The target is a DUF768 domain-containing protein from an unclassified Mesorhizobium.

Target sequence (residues cited without a prefix): MAKARTRDSISAFECDVIRQAFLRWVAEDNPPEEHRRPAVKHIVRIMSGNETIDPDMLDWIVRKEP

Starting antibody Fv (heavy chain H: and light chain L:, each numbered sequentially): VH: EVQLVQSGAEVKKPGSSVKVSCKASGYSFSNSTISWVRQAPGQGLEWMGEIIPLFDKAYYAQKFQGRVTITADESTSTAYMELSSLRSEDTAVYYCARERLFATTLELYWGQGTLVTVSS VL: NFMLTQPHSVSESPGKTVTISCTRSSGSIDSEFLQWYQQRPGSAPTTVIYRGNNRQSGVPDRFSGSIDSSSNSASLTISGLKTEDEADYYCQSYDGSIEEAVFGGGTKLTVL

The predicted pose of the binder on its target:
């Protein structure tokens, strides 16, 4: 039986929306590299309310590859 | 320049609804979280809820769940807060506040406030 | 659910230093979700400090924020007090368990 997700979980759809918005932000503002992952981490914390964030999800969102 | 301009003051009767608008300018509306905070006369700040327009996802304080609806219109860069079943204790100044979703610094900007008076 | 407790009022003379405390009642205080707002009489709030110790653009460096994990509290410190600093000050955090922002009760600063 699949484990029930908490309401704090970030869905695959939400991850993709965050990534597309992140790519637009980078394209429009060219923020310093060192600010990129922390900005995404902050958004995920706000959306989920979790203090602990899956680092693989963060890496996927900020990745440079298509 | 970042600005938030709210709709004008309203006088309402108990049992009715009010819808306050908050028009944002200065940067892309989709790069926003819009929060609603109220302040009753002589009292502190009370968070009502917020919306992330990019996800069309709203969050509400439990105290207001079922009475408040927060929406956003990307085409007009405007957020709305609607409070129903108004009571006299809902008399307050209602503020919107805006922050960037993606930012190198977190800068929060506040609207000018909208006075809502609920009286017989 | 947690509360943020602030002193109801503080006062100090021009040129001196004041510290306004903000104590979280349960769970650990988190600088990532800790802001300070200033509200002058008759005006909308403005942001002073975000994420525990970062000044918002345009805020003088005599305003500073800090976190003390041992007392589970945050502090706003204002040095070189000016009469224009007379205002209400609110701390704010986030309760992820109920998905709500939480404000402190506010502190009235009087500059005498």
């Amino acid at each position: 039986m699949a484990k029930a997700r908490t309401r704090d979980s970030i869905s695959a759809f939400e991850c993709d929306v965050i990534r597309q918005a992140f790519l637009r932000w980078v394209a429009e503002d060219n923020p310093p590299e060192e600010h990129r992952r922390p900005a995404v981490k902050h958004i995920v914390r706000i959306m989920s309310g979790n203090e602990t964030i899956d680092p693989d999800m963060l890496d996927w969102i900020v990745r440079k590859e298509p | 320049e970042v600005q938030l301009v709210q709709s004008g003051a309203e006088v309402k009767k108990p049992g009715s609804s009010v819808k306050v608008s908050c028009k944002a300018s200065g940067y892309s509306f989709s790069n926003s979280t819009i929060s609603w905070v109220r302040q009753a006369p002589g009292q502190g700040l009370e968070w009502m809820g917020e919306i992330i327009p990019l996800f069309d996802k709203a969050y509400y304080a439990q105290k207001f769940q079922g009475r408040v609806t927060i929406t956003a219109d990307e085409s007009t860069s405007t957020a709305y807060m609607e409070l129903s079943s108004l009571r006299s204790e809902d008399t307050a100044v209602y503020y919107c506040a805006r922050e960037r979703l993606f930012a190198t610094t977190l800068e929060l900007y506040w609207g000018q406030g909208t006075l809502v008076t609920v009286s017989s | 659910n947690f509360m943020l407790t602030q002193p109801h009022s503080v006062s100090e003379s021009p040129g001196k230093t004041v510290t306004i405390s903000c104590t979280r009642s349960s769970g650990s205080i988190d600088s990532e979700f800790l802001q300070w707002y200033q509200q002058r009489p008759g005006s909308a709030p403005t942001t002073v400090i975000y994420r525990g110790n970062n000044r918002q653009s345009g805020v003088p460096d005599r305003f500073s924020g800090s976190i003390d994990s041992s007392s589970n509290s945050a502090s706003l410190t204002i040095s070189g007090l000016k009469t224009e600093d007379e205002a209400d000050y609110y701390c704010q955090s986030y309760d992820g368990s109920i998905e709500e922002a939480v404000f402190g009760g506010g502190t009235k600063l009087t500059v005498l």

Every structure and binding effect described here is computed, not measured.

## Candidate 1: H:A103P+H:T104V

Q: What does H:A103P+H:T104V do to complex formation?

A: Complex formation is predicted to be disfavoured. In the starting CDR-H3 loop, H:A103 grazes W25 and A39, while H:T104 rests against the target's H35. The variant cannot be placed reliably on the target, so contacts cannot explain the result. The starting design remains the incumbent.

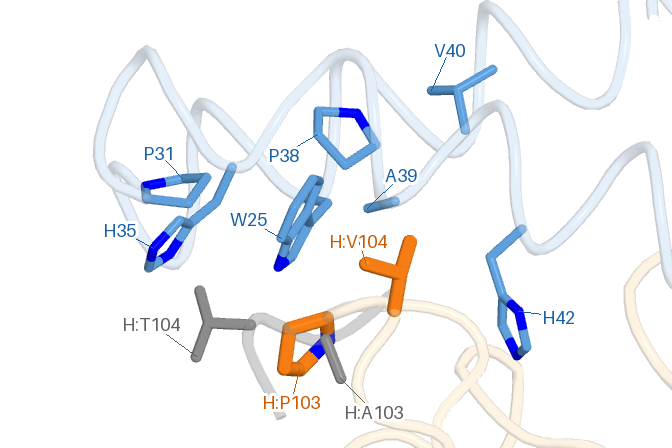
H:A103P+H:T104V laid onto the starting pose near W25, H35 and A39, with old side chains gray, new ones orange and target residues blue. Only one of the repeated predictions is pictured each time, with dashes for its possible hydrogen bonds; the discussion ignores those that don't recur across predictions.

## Candidate 2: L:E99R

Q: Does the L:E99R variant hold onto the target as well as before?

A: Yes, and the prediction is even better. This CDR-L3 glutamate has no steady partner, whereas arginine hydrogen-bonds to the backbone of M47 and S48. Its long reach and donor groups probably suit the carbonyls exposed at a helix end. Elsewhere, L:D30 gains a salt bridge with R45 and L:E32 engages H42. This becomes the incumbent.

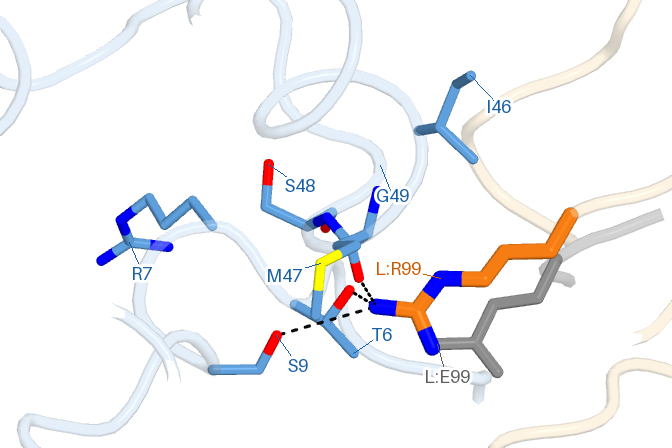
L:E99R beside I46, M47, S48 and G49.

## Candidate 3: H:A103F

Q: Is H:A103F worth pursuing for binding?

A: No, it is predicted to bind worse. Where alanine skims W25 and A39, phenylalanine leans on H42. Meanwhile, L:E32 loses its hold on H42 and its salt bridge with R45, suggesting that the ring displaces more useful interactions.

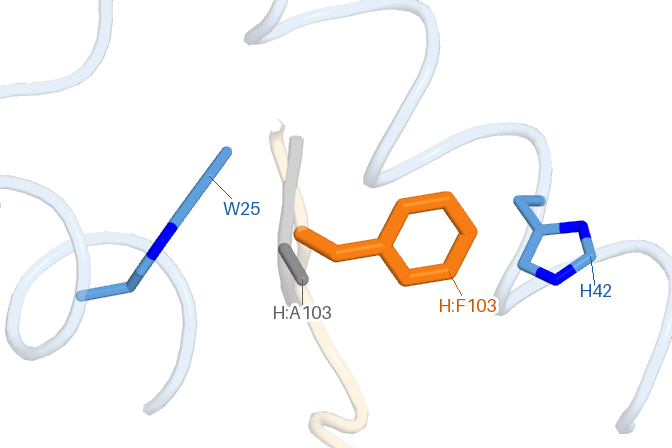
H:A103F with W25 and H42.

## Candidate 4: L:G96V+L:S97A

Q: Would L:G96V+L:S97A make a stronger or a weaker binder?

A: Stronger, by prediction. In CDR-L3, glycine only brushes G49, while valine nestles against R45, G49 and E51. L:A97 stays peripheral, like the serine before it, and L:R99 adds a hydrogen bond to the I46 backbone. The added packing plausibly helps, though neither change is tested alone. Both are carried forward.

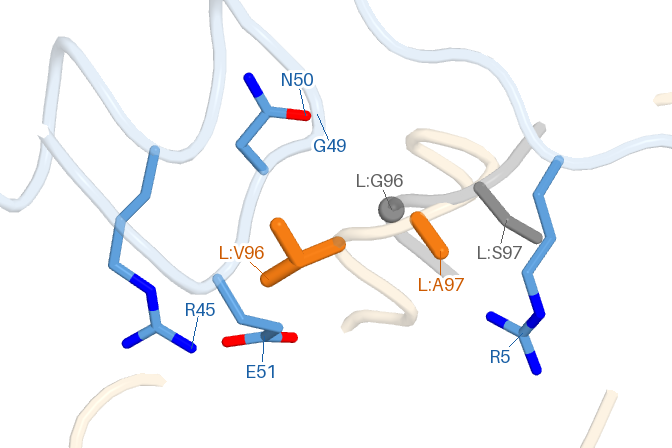
L:G96V+L:S97A near R5, R45, G49 and E51.

## Candidate 5: H:L101G

Q: Does H:L101G leave binding intact?

A: No, it severely impairs predicted binding. The CDR-H3 leucine covers I43, whereas glycine leaves only faint contact with W25 and D29. Neighbouring residues find new contacts, but the H:K57 salt bridge to E14 and the L:R51 hydrogen bond to H42 disappear. Glycine probably both removes a hydrophobic support and loosens the loop.

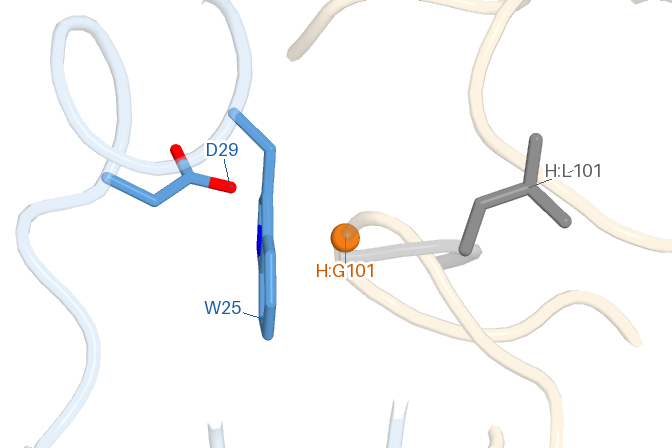
H:L101G near W25 and D29, with the old binder laid onto the new pose.

## Candidate 6: H:L101F+L:R99L

Q: How does H:L101F+L:R99L affect complex formation?

A: It is predicted to be strongly disfavoured. H:F101 still meets I43. L:L99 lies against R5 but cannot reproduce arginine's salt bridge with D8 or its hydrogen bonds to T6 and the backbone of I46, M47 and S48. Losing that network is a likely cause, although the bulkier H:F101 may contribute.

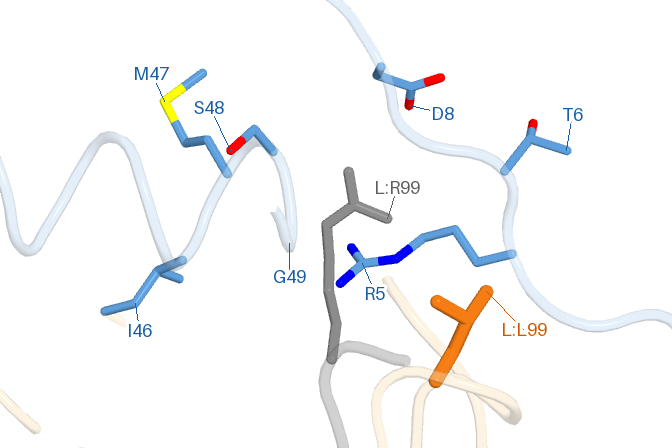
L:R99L with R5, D8, I46, M47 and S48.

## Candidate 7: H:F55Y

Q: Does the H:F55Y variant grip the target as well as the incumbent?

A: No, it is expected to hold on less well. The CDR-H2 ring keeps its contacts with E14, V17, I18 and M47, and tyrosine adds a hydrogen bond to the E14 backbone, but H:F102 loses V40. The new bond may not repay the cost of bringing a hydroxyl into a largely greasy patch.

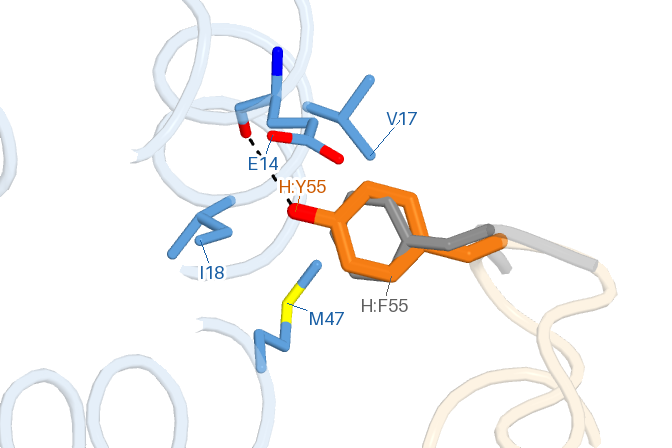
H:F55Y among E14, V17, I18 and M47.

## Candidate 8: H:F55L

Q: Is H:F55L worth pursuing?

A: Not for binding, which is predicted to be about the same. Leucine keeps V17 and M47 while letting go of E14 and I18. Nonpolar character seems to matter more here than an aromatic ring. The incumbent keeps phenylalanine.

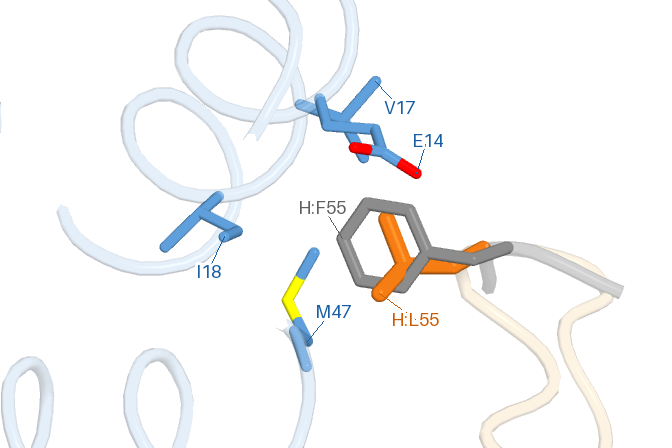
H:F55L among E14, V17, I18 and M47.

## Candidate 9: L:F33I+L:I98Y

Q: Is L:F33I+L:I98Y a stronger or a weaker candidate?

A: Much weaker, as modelled. In CDR-L1, L:F33 spans H42, R45 and I46, but isoleucine reaches only H42. At L:98, tyrosine trades isoleucine's contact with R5 for packing and a backbone hydrogen bond with K3. L:E32 and L:R51 also lose contacts with H42. The phenylalanine may brace this region, but the paired changes prevent assigning blame.

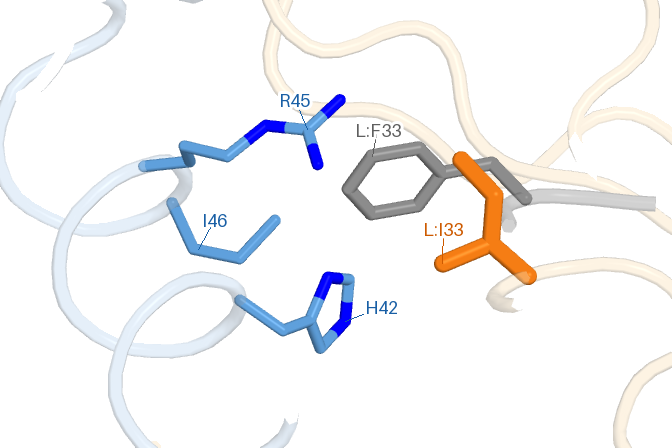
L:F33I beside H42, R45 and I46.

## Candidate 10: H:A103D

Q: Is binding preserved with H:A103D?

A: No, computed binding is impaired. Both side chains only graze W25, while H:T104 regains H35 and H:F102 loses V40. These contacts explain little, though a charge partly shielded from water without a partner could be costly.

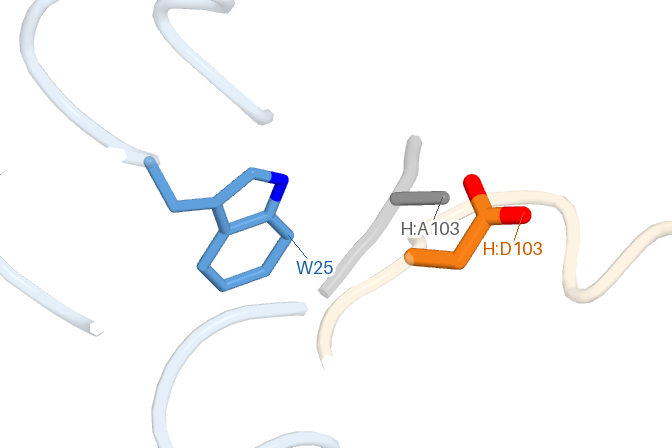
H:A103D next to W25.

## Candidate 11: H:L54Y

Q: What happens to complex formation with H:L54Y?

A: It is predicted to be disfavoured. This CDR-H2 leucine sits on V17, and tyrosine extends to A21 as well, but neighbouring H:F55 loses E14. The larger side chain may gain its extra contact at the expense of the loop's fit.

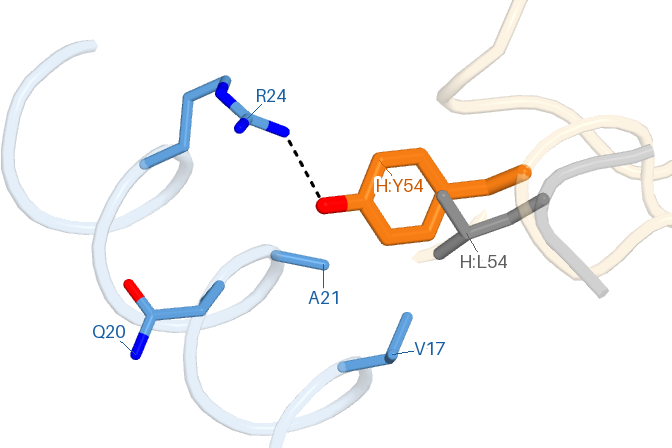
H:L54Y near V17, Q20, A21 and R24.

## Candidate 12: H:Y59V+L:A97Y

Q: Does H:Y59V+L:A97Y hold the target as well as before?

A: No, its predicted hold is weaker. In CDR-H2, valine gives up tyrosine's light touch on I46 and M47. L:Y97 replaces a marginal alanine, lying along R5, T6 and R7 with a backbone hydrogen bond to R7. However, L:R99 now sits near the like-charged R7 and loses its bond to I46. Repulsion may contribute, though either change could be responsible.

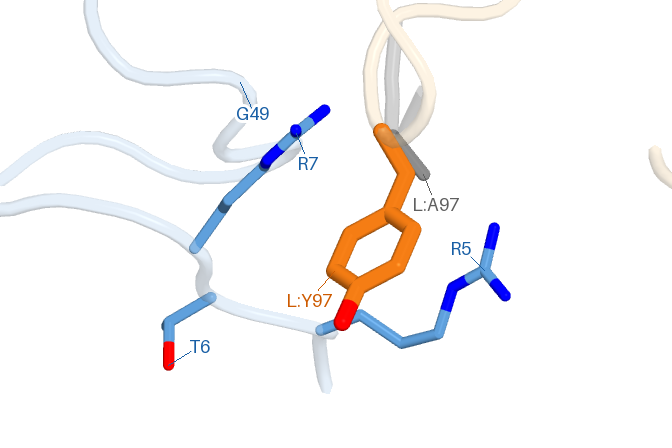
L:A97Y with R5, T6, R7 and G49.

## Candidate 13: L:V96N

Q: Is L:V96N worth taking further?

A: No, modelled binding is worse. Asparagine retains valine's packing against R45 and G49 and hydrogen-bonds to the backbone of R45 and N50. It loses E51, however, and H:F102 loses V40. An amide must shed water to make such bonds, so a compact, branched side chain may be the better bargain.

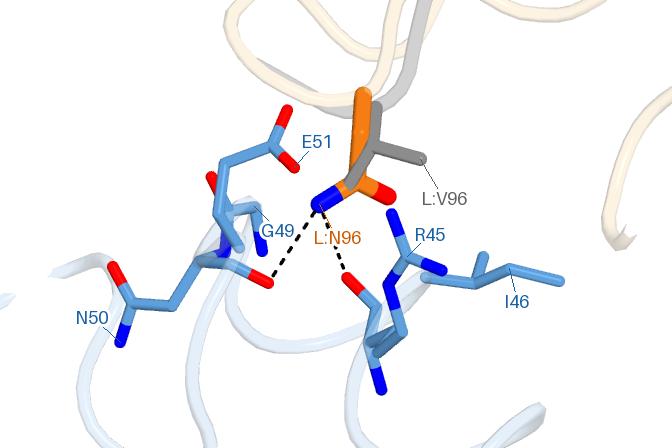
L:V96N beside R45, G49, N50 and E51.

## Candidate 14: L:A97S+L:I98L

Q: Would L:A97S+L:I98L bind more strongly or more weakly?

A: Neither, as it is predicted to be roughly equivalent. Serine makes a backbone hydrogen bond with R5, which alanine only brushes, while leucine loosens isoleucine's contact with that residue. The effects may be small or may cancel. The incumbent stays.

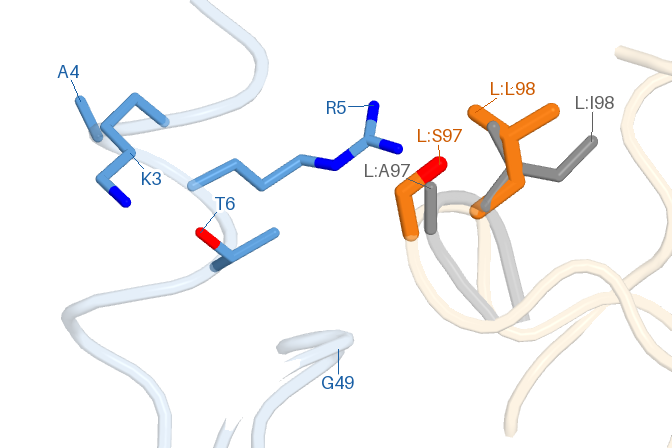
L:A97S+L:I98L near K3, R5, T6 and G49.

## Candidate 15: L:I98Q

Q: Does L:I98Q leave binding intact?

A: Yes, predicted binding is essentially untouched. Isoleucine rests on R5, whereas glutamine merely skims R5 and R7, suggesting that this packing contributes little. The change is not kept.

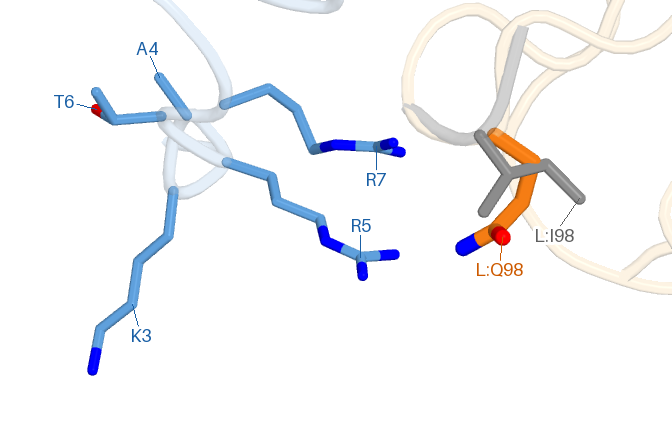
L:I98Q near K3, R5 and R7.

## Candidate 16: H:A103P

Q: What does H:A103P alone do to complex formation?

A: Complex formation is predicted to be favoured. Alanine grazes W25, and proline adds only a light touch on A39. Next door, however, H:T104 now hydrogen-bonds to W25 and D29. Proline restricts the backbone and may hold the loop in a helpful shape, despite lost packing of H:F102 with V40 and L:E32 with H42. This becomes the incumbent.

Candidate 1 pairs the same proline with H:T104V, removing the threonine hydroxyl. That could explain the contrast, but its light chain also differs.

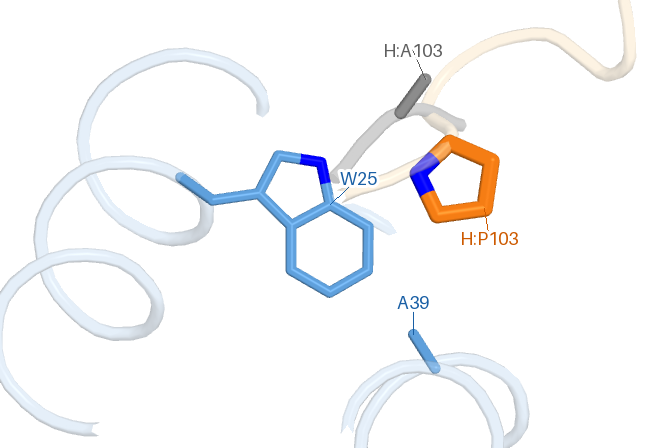
H:A103P with W25 and A39.

## Candidate 17: L:Y94H

Q: Does the L:Y94H variant hold on as well as the incumbent?

A: Yes, about as well, by prediction. The smaller CDR-L3 ring retains little of tyrosine's contact with I46, and L:R99 loses its bond to the I46 backbone. Both losses appear tolerable, but the incumbent keeps tyrosine.

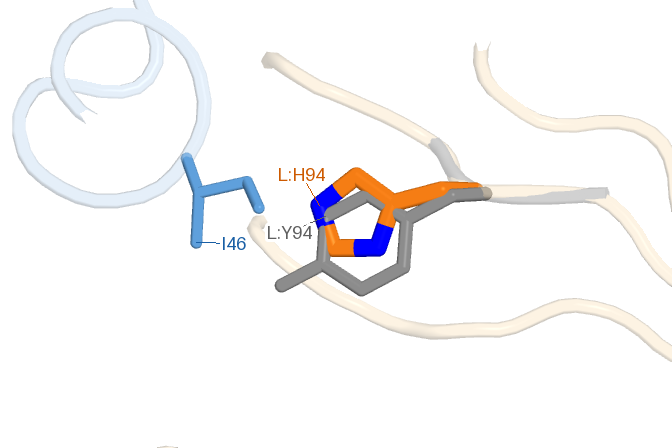
L:Y94H beside I46.

## Candidate 18: L:V96T

Q: Is L:V96T worth pursuing?

A: Not for binding, which is computed to be essentially unchanged. Threonine meets R45, G49 and E51 more lightly than valine, and L:E32 settles back against H42. Their shared branched shape may explain why threonine is tolerated where asparagine is not. Valine stays.

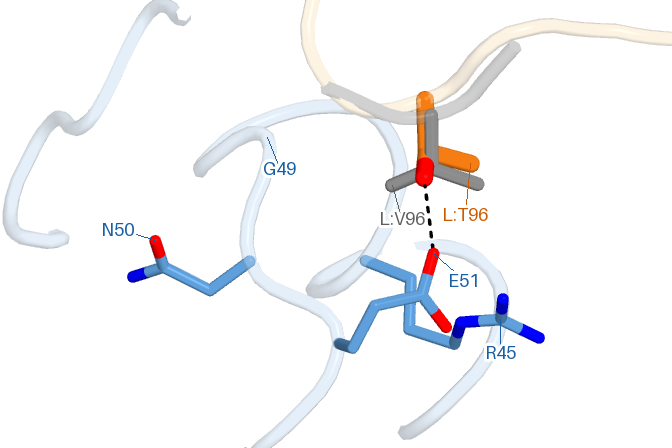
L:V96T beside R45, G49, N50 and E51.

## What this target wants

The best design is candidate 16, carrying H:A103P+L:G96V+L:S97A+L:E99R. It is predicted to bind far better than the start, with a confidently modelled interface.

Final sequence: VH: EVQLVQSGAEVKKPGSSVKVSCKASGYSFSNSTISWVRQAPGQGLEWMGEIIPLFDKAYYAQKFQGRVTITADESTSTAYMELSSLRSEDTAVYYCARERLFPTTLELYWGQGTLVTVSS VL: NFMLTQPHSVSESPGKTVTISCTRSSGSIDSEFLQWYQQRPGSAPTTVIYRGNNRQSGVPDRFSGSIDSSSNSASLTISGLKTEDEADYYCQSYDVAIREAVFGGGTKLTVL

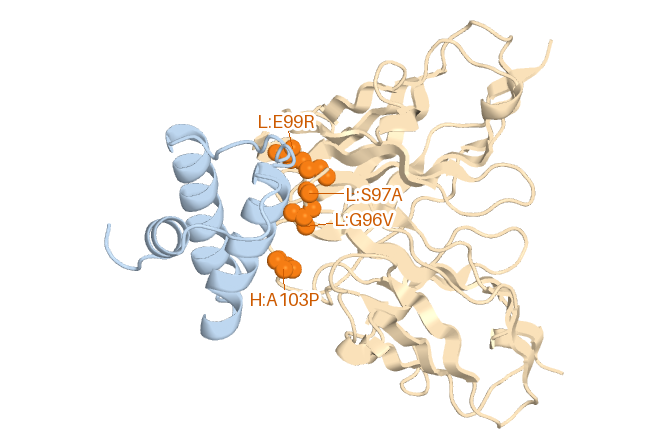
The final complex, with the target pale blue, the binder pale orange and side chains that differ from the start as orange spheres.

On the heavy chain, the predictions favour a hydrophobic surface: H:L54 and a nonpolar H:55 around V17, H:L101 on I43, and H:F102, never varied here, against A21, F22, W25 and I43. Alongside these, H:K57 pairs with E14, and proline at H:103 appears to help H:T104 reach W25 and D29.

On the light chain, they favour arginine at L:99 for D8 and the backbone of I46 to S48, with valine or threonine at L:96. L:F33 covers H42, R45 and I46, supported by polar contacts from L:D30, L:E32 and L:R51. L:94 and L:98 allow some latitude.

The predictions argue against glycine at H:101, phenylalanine or aspartate at H:103, tyrosine at H:54 or H:55, and asparagine at L:96. Replacing L:F33 or L:R99 also looks risky, though the large losses there come from paired changes. Added contacts alone do not ensure better predicted binding, especially when neighbouring residues lose theirs.